# Swaps in a minibinder against a bacterial cupin

The target was a bacterial cupin type-2 domain-containing protein.

Target sequence: MNIFENLPHIEQNSEYFHTLFQKENIEIVKILSNDLQNGEWYNQSEDEWVVLLEGEAQLEFTESARELKKGDYLFIPAYTKHRVSRTSSNALWLAVHFKPSSG

Starting binder: NPESMAAAMVRYLEAQAGGRDMLENERFADAIENFREREEAGESREELAAALRRIGNRFAREFEENGVSAREFVRAVLQ

Here is the predicted structure of the unmutated complex.
Amino acid sequence: MNIFENLPHIEQNSEYFHTLFQKENIEIVKILSNDLQNGEWYNQSEDEWVVLLEGEAQLEFTESARELKKGDYLFIPAYTKHRVSRTSSNALWLAVHFKPSSG
Amino acid sequence: NPESMAAAMVRYLEAQAGGRDMLENERFADAIENFREREEAGESREELAAALRRIGNRFAREFEENGVSAREFVRAVLQ
């Protein structure tokens, strides 16, 4: 299995999501973004660790923005409002989501 | 006033046999609320259509698990 293989062709300003692994509270997703613009805001209940494996992107927070290049990674805590405001045509992400525990 | 796209999303899903479970999914509910805010802020129909298609793609697994066609959902809302 190779994360860079079998990438679908997707339209501009679109994204593709493929779950690579899911067990218990952990989900690992491959995401392809093609010239994304004005992406949706998320305020998710999961902690997320994400790396940009190909391309370039801007990740926007409520009071800041961060430019990402190939190999950049970060941790996004639960309930941290963020969005991908734009990407290059070949942005490829690997995201790890940690679902919260039930009380 | 004509029905908003966000209202159409909810109405369509309420009519589908798995749609209520979709509406109760926290992540999906948040995506609808974000979409509603973009619509209320006056984003163009073209931008809203792109956002709707991305929602369909983002939640494709959940749509499948609940027996609702993501493609038909997007098509119905864009009418």

All structures and binding outcomes here were predicted by computer, not measured.

## F59->L

The binder's F59, in helix 4, had no lasting contact with the target. Shortening it to leucine gave a large predicted loss, and the complex could not be modelled reliably. Interface contacts did not explain this.

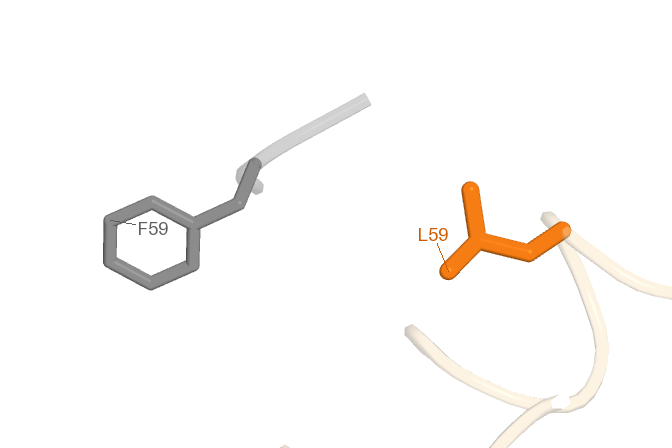
F59->L, with no target residue near enough to draw; close-ups show old side chains in gray, new ones in orange and target residues in blue. Throughout, dashed lines are the polar contacts of just the one model drawn; some don't hold up in repeat predictions, and the text doesn't count them.

## N34->R + V74->I

N34, in helix 3, rested against the target's W41, while V74 in helix 5 lay outside the interface. The predicted effect was strongly negative, with no dependable binding geometry. Arginine may have been too bulky beside W41, though neither swap was tested alone.

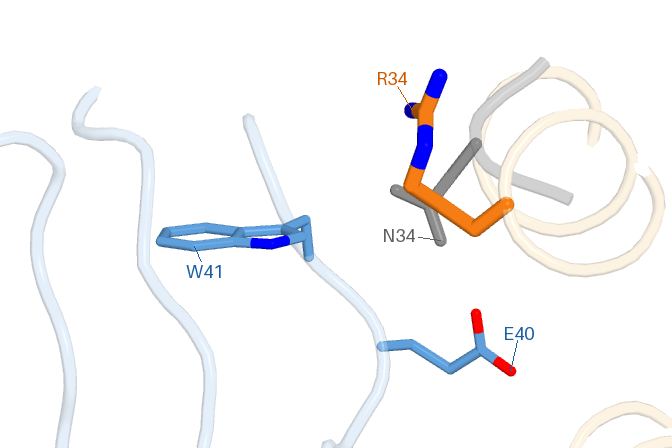
N34->R beside target E40 and W41.

## E26->Q + A51->Y

E26 in helix 3 grazed the target's S45 and Y79, and A51 in helix 4 grazed its E40. Predicted affinity was much lower, and the binder's placement became uncertain. Crowding of E40 by tyrosine was one possible cause, and the lost charge another.

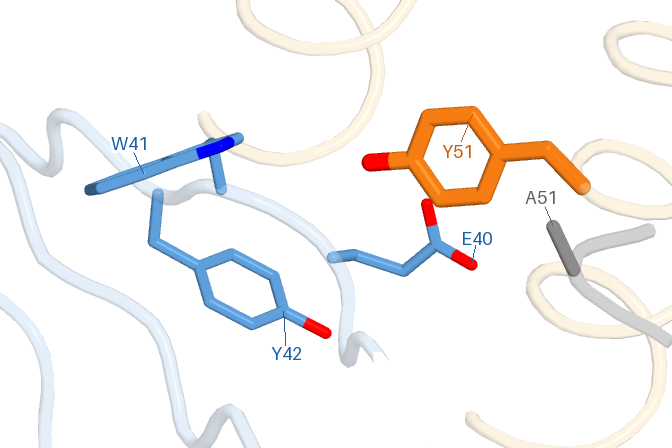
A51->Y near target E40, W41 and Y42.

## N57->R + R61->N

In helix 4, N57 hydrogen-bonded to the target's S14 and the backbone of E15. R61 hydrogen-bonded to target T19 and Q22 and formed a salt bridge with E27. The exchange was computed to be highly unfavorable, leaving no credible complex. Asparagine was probably too short to replace R61, although the other swap may have contributed.

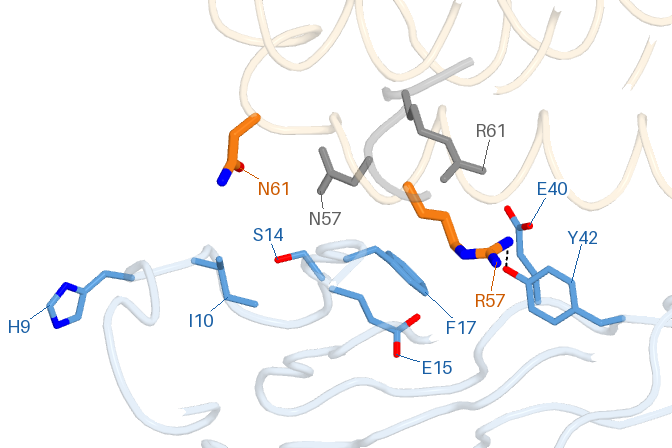
N57->R + R61->N with nearby target residues, including S14, E15 and F17.

## A51->E + R54->Y

A51 lay at the edge of the target's E40. R54, also in helix 4, formed a salt bridge with E40, hydrogen-bonded to target N13 and leaned on S14 and L36. The trial brought a predicted loss. The binder shifted, with Y54 against target Y42 and E51 just reaching Q44. Trading a cation for an anion near E40 plausibly disfavored the original arrangement.

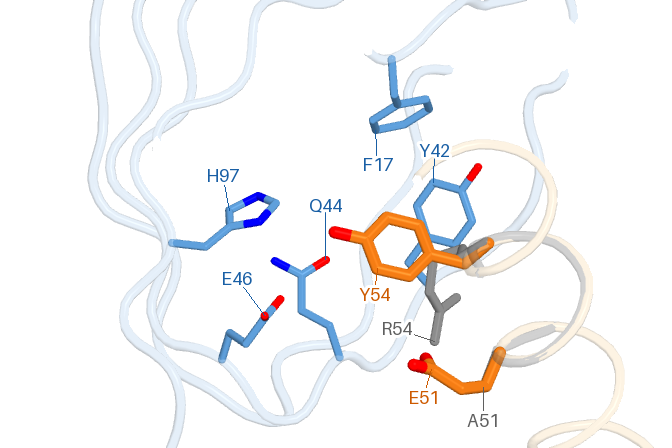
A51->E + R54->Y near target F17, Y42 and Q44, with the old binder overlaid on the new pose.

## E47->R

E47, in helix 4, hydrogen-bonded to the target's N38. Predicted affinity fell sharply with arginine, and no trustworthy orientation emerged. The target's amide may have needed an acceptor here, which arginine's side chain could not supply.

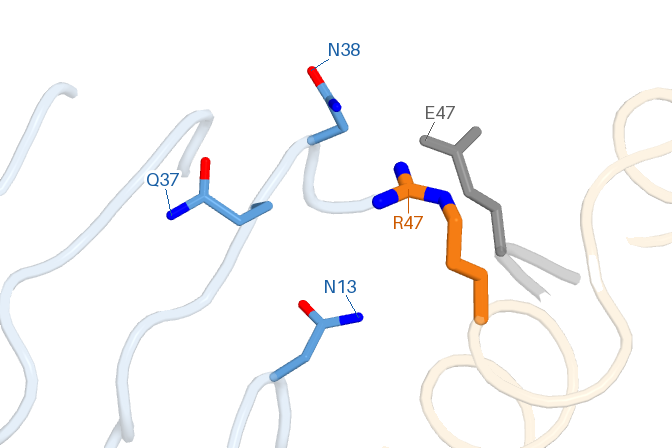
E47->R near target N13, Q37 and N38.

## R58->M

R58, in helix 4, lay against the target's aromatic F17 and Y42. Methionine was computed to be very unfavorable, and the interface became ill-defined. A long, greasy side chain was apparently not enough, perhaps because the rings favored a cation.

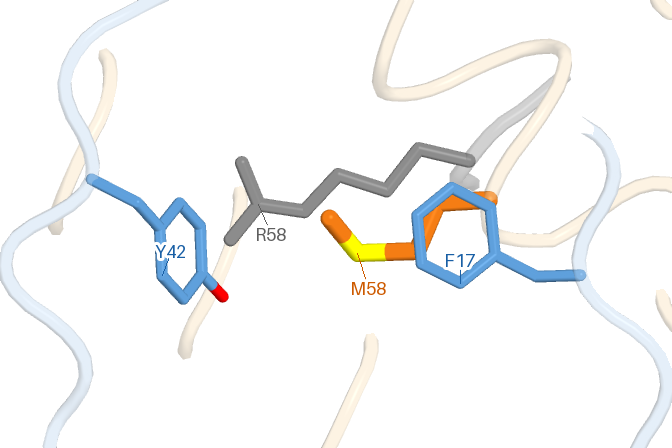
R58->M beside target F17 and Y42.

## R38->Y + R54->E

Both binder arginines formed salt bridges with the target's E40. R38, in helix 3, also hydrogen-bonded to the backbone of target N38, and R54 to N13. A large predicted loss followed, without a reliable docking arrangement. Removing both positive charges and adding a negative one probably made E40 hard to accommodate.

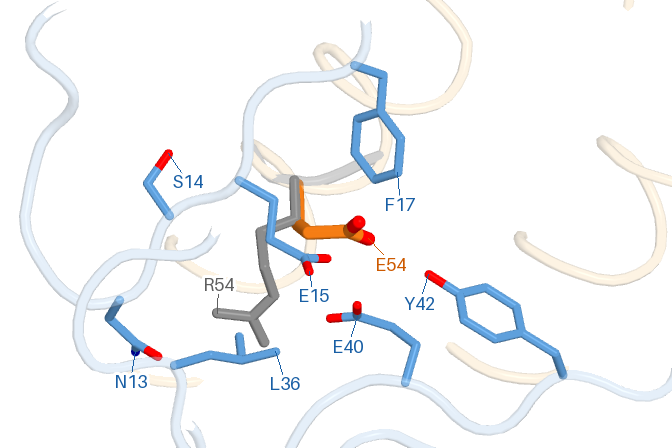
R54->E on the earlier pose, near target N13, S14, L36 and E40.

## A17->P + N34->G

A17 sat in a binder loop outside the interface, and N34 rested on the target's W41. The predicted effect was positive, and this variant became the parent sequence.

P17 stayed clear of the target, and G34 only brushed W41. The binder's D30 now lay against target Y42 and hydrogen-bonded to the backbone of N43, and its R27 settled against E46. N57 lost its bond to target S14. Glycine may have let helix 3 approach more closely, consistent with the earlier loss involving arginine, but proline could also have helped by stiffening its loop.

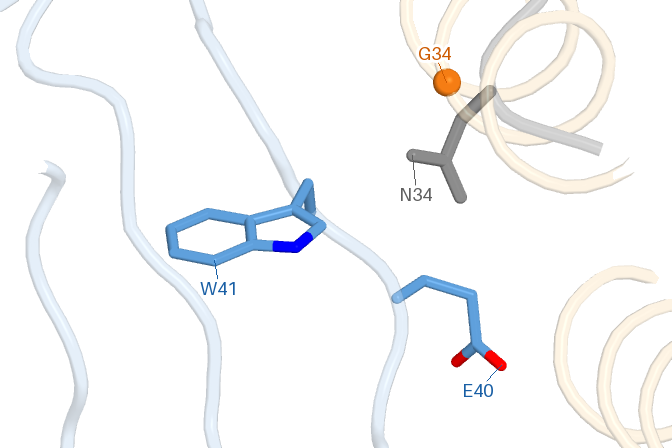
N34->G beside target E40 and W41.

## E43->K

E43, in the loop between helices 3 and 4, hydrogen-bonded to the target's N38. With lysine, predicted affinity was far lower and the binding mode unresolved. As with E47->R, replacing an acceptor with a positively charged donor seemed to suit N38 poorly.

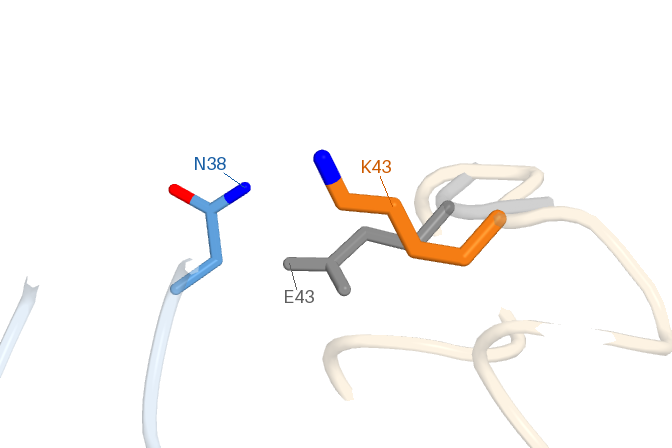
E43->K beside target N38.

## E47->Y + R58->V

In the parent sequence, E47 now only skimmed the target's N38, while R58 still lay against F17 and Y42. The pair had a strongly negative predicted effect and yielded no convincing complex. Valine lacked arginine's reach and charge and is a poor helix former, but tyrosine's share of the loss was unknown.

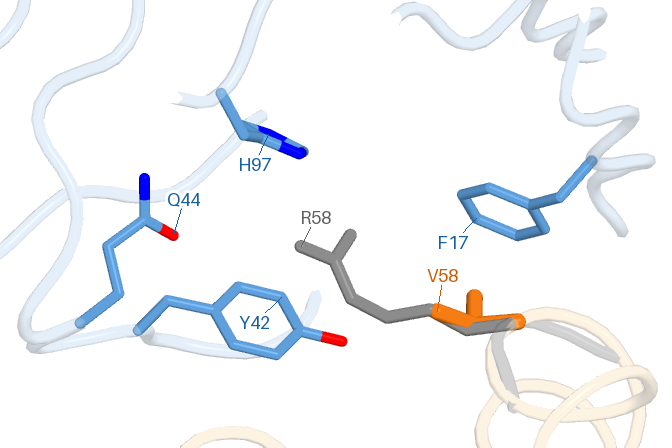
R58->V on the earlier pose, near target F17, Y42, Q44 and H97.

## D30->Q + R54->T

D30, in helix 3, met the target's Y42 and N43. R54 held its salt bridge to target E40 and hydrogen-bonded to N13 and the backbone of N38. The result was a steep predicted loss, with the binder's position in doubt. Threonine probably could not span R54's partners, and glutamine may have fitted poorly in D30's place.

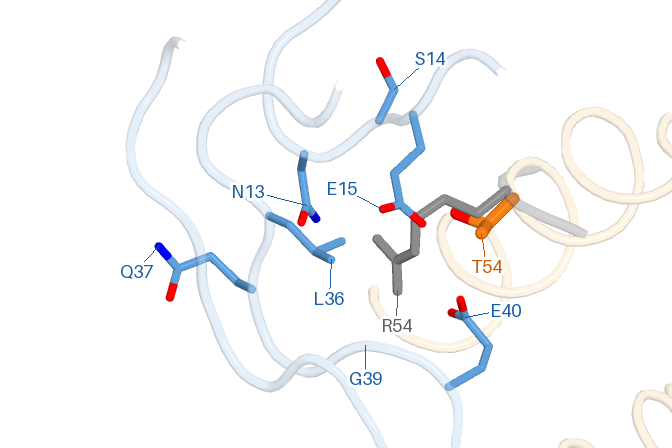
R54->T on the earlier pose, near target N13, S14, L36 and E40.

## I32->L + R58->K

I32 in helix 3 made no persistent target contact, and R58 lay against the target's F17 and Y42. This trial gave a predicted gain, and both swaps entered the parent sequence.

K58 kept both aromatic contacts, L32 stayed out of the interface, and the binder's R61 was no longer close to the like-charged target K99. Unlike methionine or valine, lysine preserved a long, cationic side chain, which likely suited the rings. Either swap could have produced the gain.

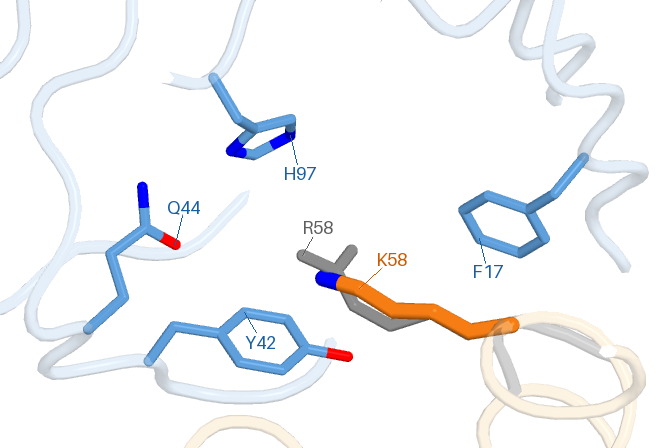
R58->K near target F17, Y42, Q44 and H97.

## R27->E + A50->V

R27, in helix 3, formed salt bridges with the target's E27 and E46. A50, in helix 4, lightly touched target N13. Predicted affinity dropped steeply, and the model found no dependable fit. Repulsion from the two target glutamates was a likely cause, though valine may have added to it.

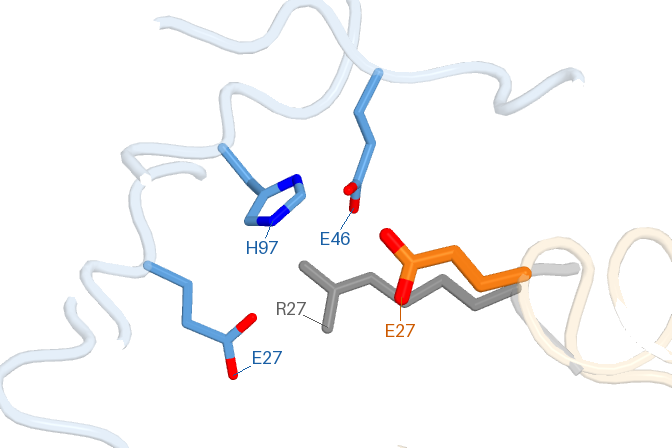
R27->E on the earlier pose, near target E27, E46 and H97.

## F59->L

F59 still had no lasting target contact when this swap was tried on the updated parent sequence. It was computed to be favorable and was carried forward.

L59 also stayed off the target. The binder's D30 gained a hydrogen bond to the backbone of target Q44, and E43 was modelled bonding to N38, while R27 nestled less closely against E46. The same swap had caused a large predicted loss in the starting binder, so its effect depended on the intervening changes, possibly through internal packing with L32.

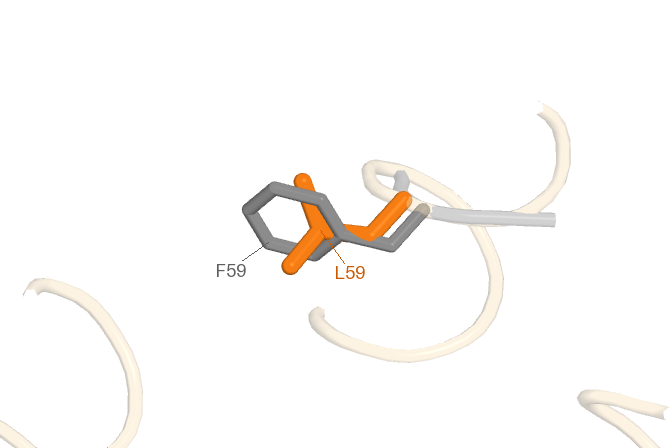
F59->L, with no target residue close enough to show.

## A31->M + A50->T

A31 in helix 3 just reached the target's Y42, and A50 just reached its N13. The predicted effect was heavily negative. M31 pressed against target E40 and Y42, and T50 still only brushed N13. However, the binder's D30 lost its bond to Q44, and R54 lost contact with S14 and E15. The added bulk may have wedged the helices away from these partners.

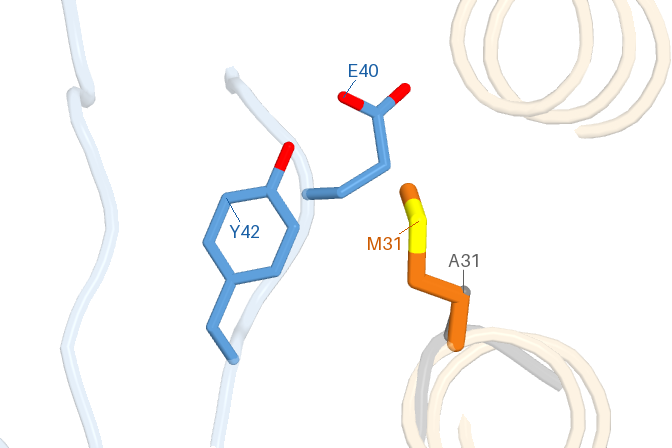
A31->M beside target E40 and Y42.

## E43->N + R61->N

E43 hydrogen-bonded to the target's N38, and R61 to its T19 and Q22. Together the swaps were computed to be very unfavorable. The binder adopted another orientation, in which its N43 had no stable partner. N61 hydrogen-bonded to target S45 and lay against E46, K99 and P100. The shorter, neutral side chains probably could not hold the original contacts.

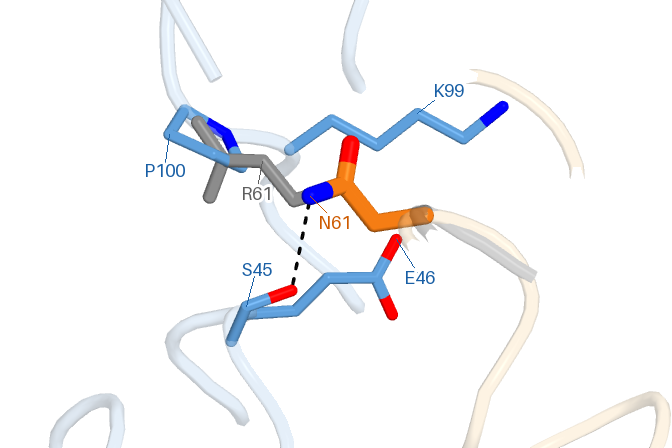
R61->N near target S45, E46, K99 and P100, with the old binder overlaid on the new pose.

## R27->H

R27 bridged the target's E27 and E46, despite lying near the positive K99. Histidine brought a large predicted loss and no well-defined complex. Shorter and mostly uncharged, it presumably could not sustain the salt bridges.

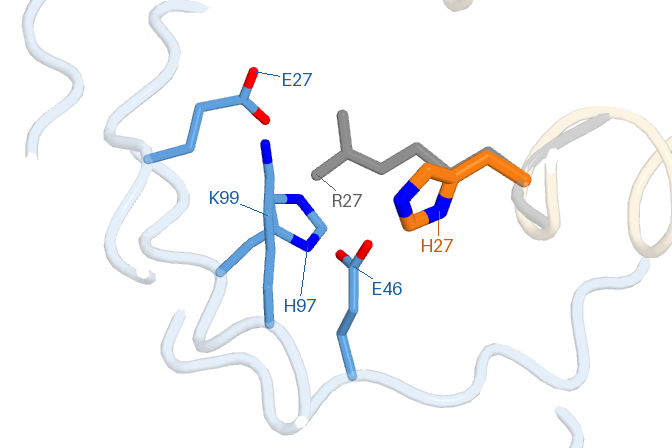
R27->H on the earlier pose, near target E27, E46, H97 and K99.

## The resulting design

The best design carried A17->P + I32->L + N34->G + R58->K + F59->L. Its predicted affinity was much higher than the starting binder's, and its interface was modelled with confidence.

Final binder: NPESMAAAMVRYLEAQPGGRDMLENERFADALEGFREREEAGESREELAAALRRIGNKLAREFEENGVSAREFVRAVLQ

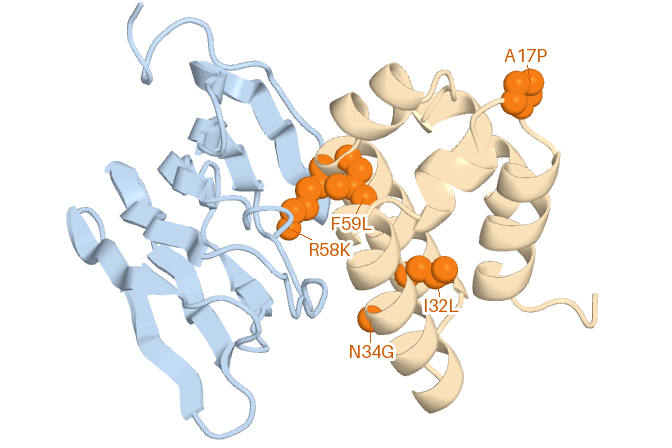
The final complex, with the target pale blue, the binder pale orange and side chains that differ from the start as orange spheres.

## What the predictions favored

The predictions favored long, positive side chains on binder helices 3 and 4. R27 paired with target E27 and E46, R38 and R54 converged on target E40, and R61 reached target T19 and Q22. Against the target's F17 and Y42, position 58 did well with lysine or arginine and poorly with methionine.

Among the other polar contacts, the binder's D30 bonded to the target backbone at N43 and Q44, N57 to the backbone at E15, and E43 to N38. Small residues appeared preferable at binder positions 31, 34, 50 and 51, although these were only changed in pairs.

The predictions argued against removing the interface's positive charges, placing cations at binder positions 43 or 47, or adding bulk where the helices approached the target. Swaps outside the interface also mattered, and F59->L showed that their predicted value could reverse as the rest of the binder changed.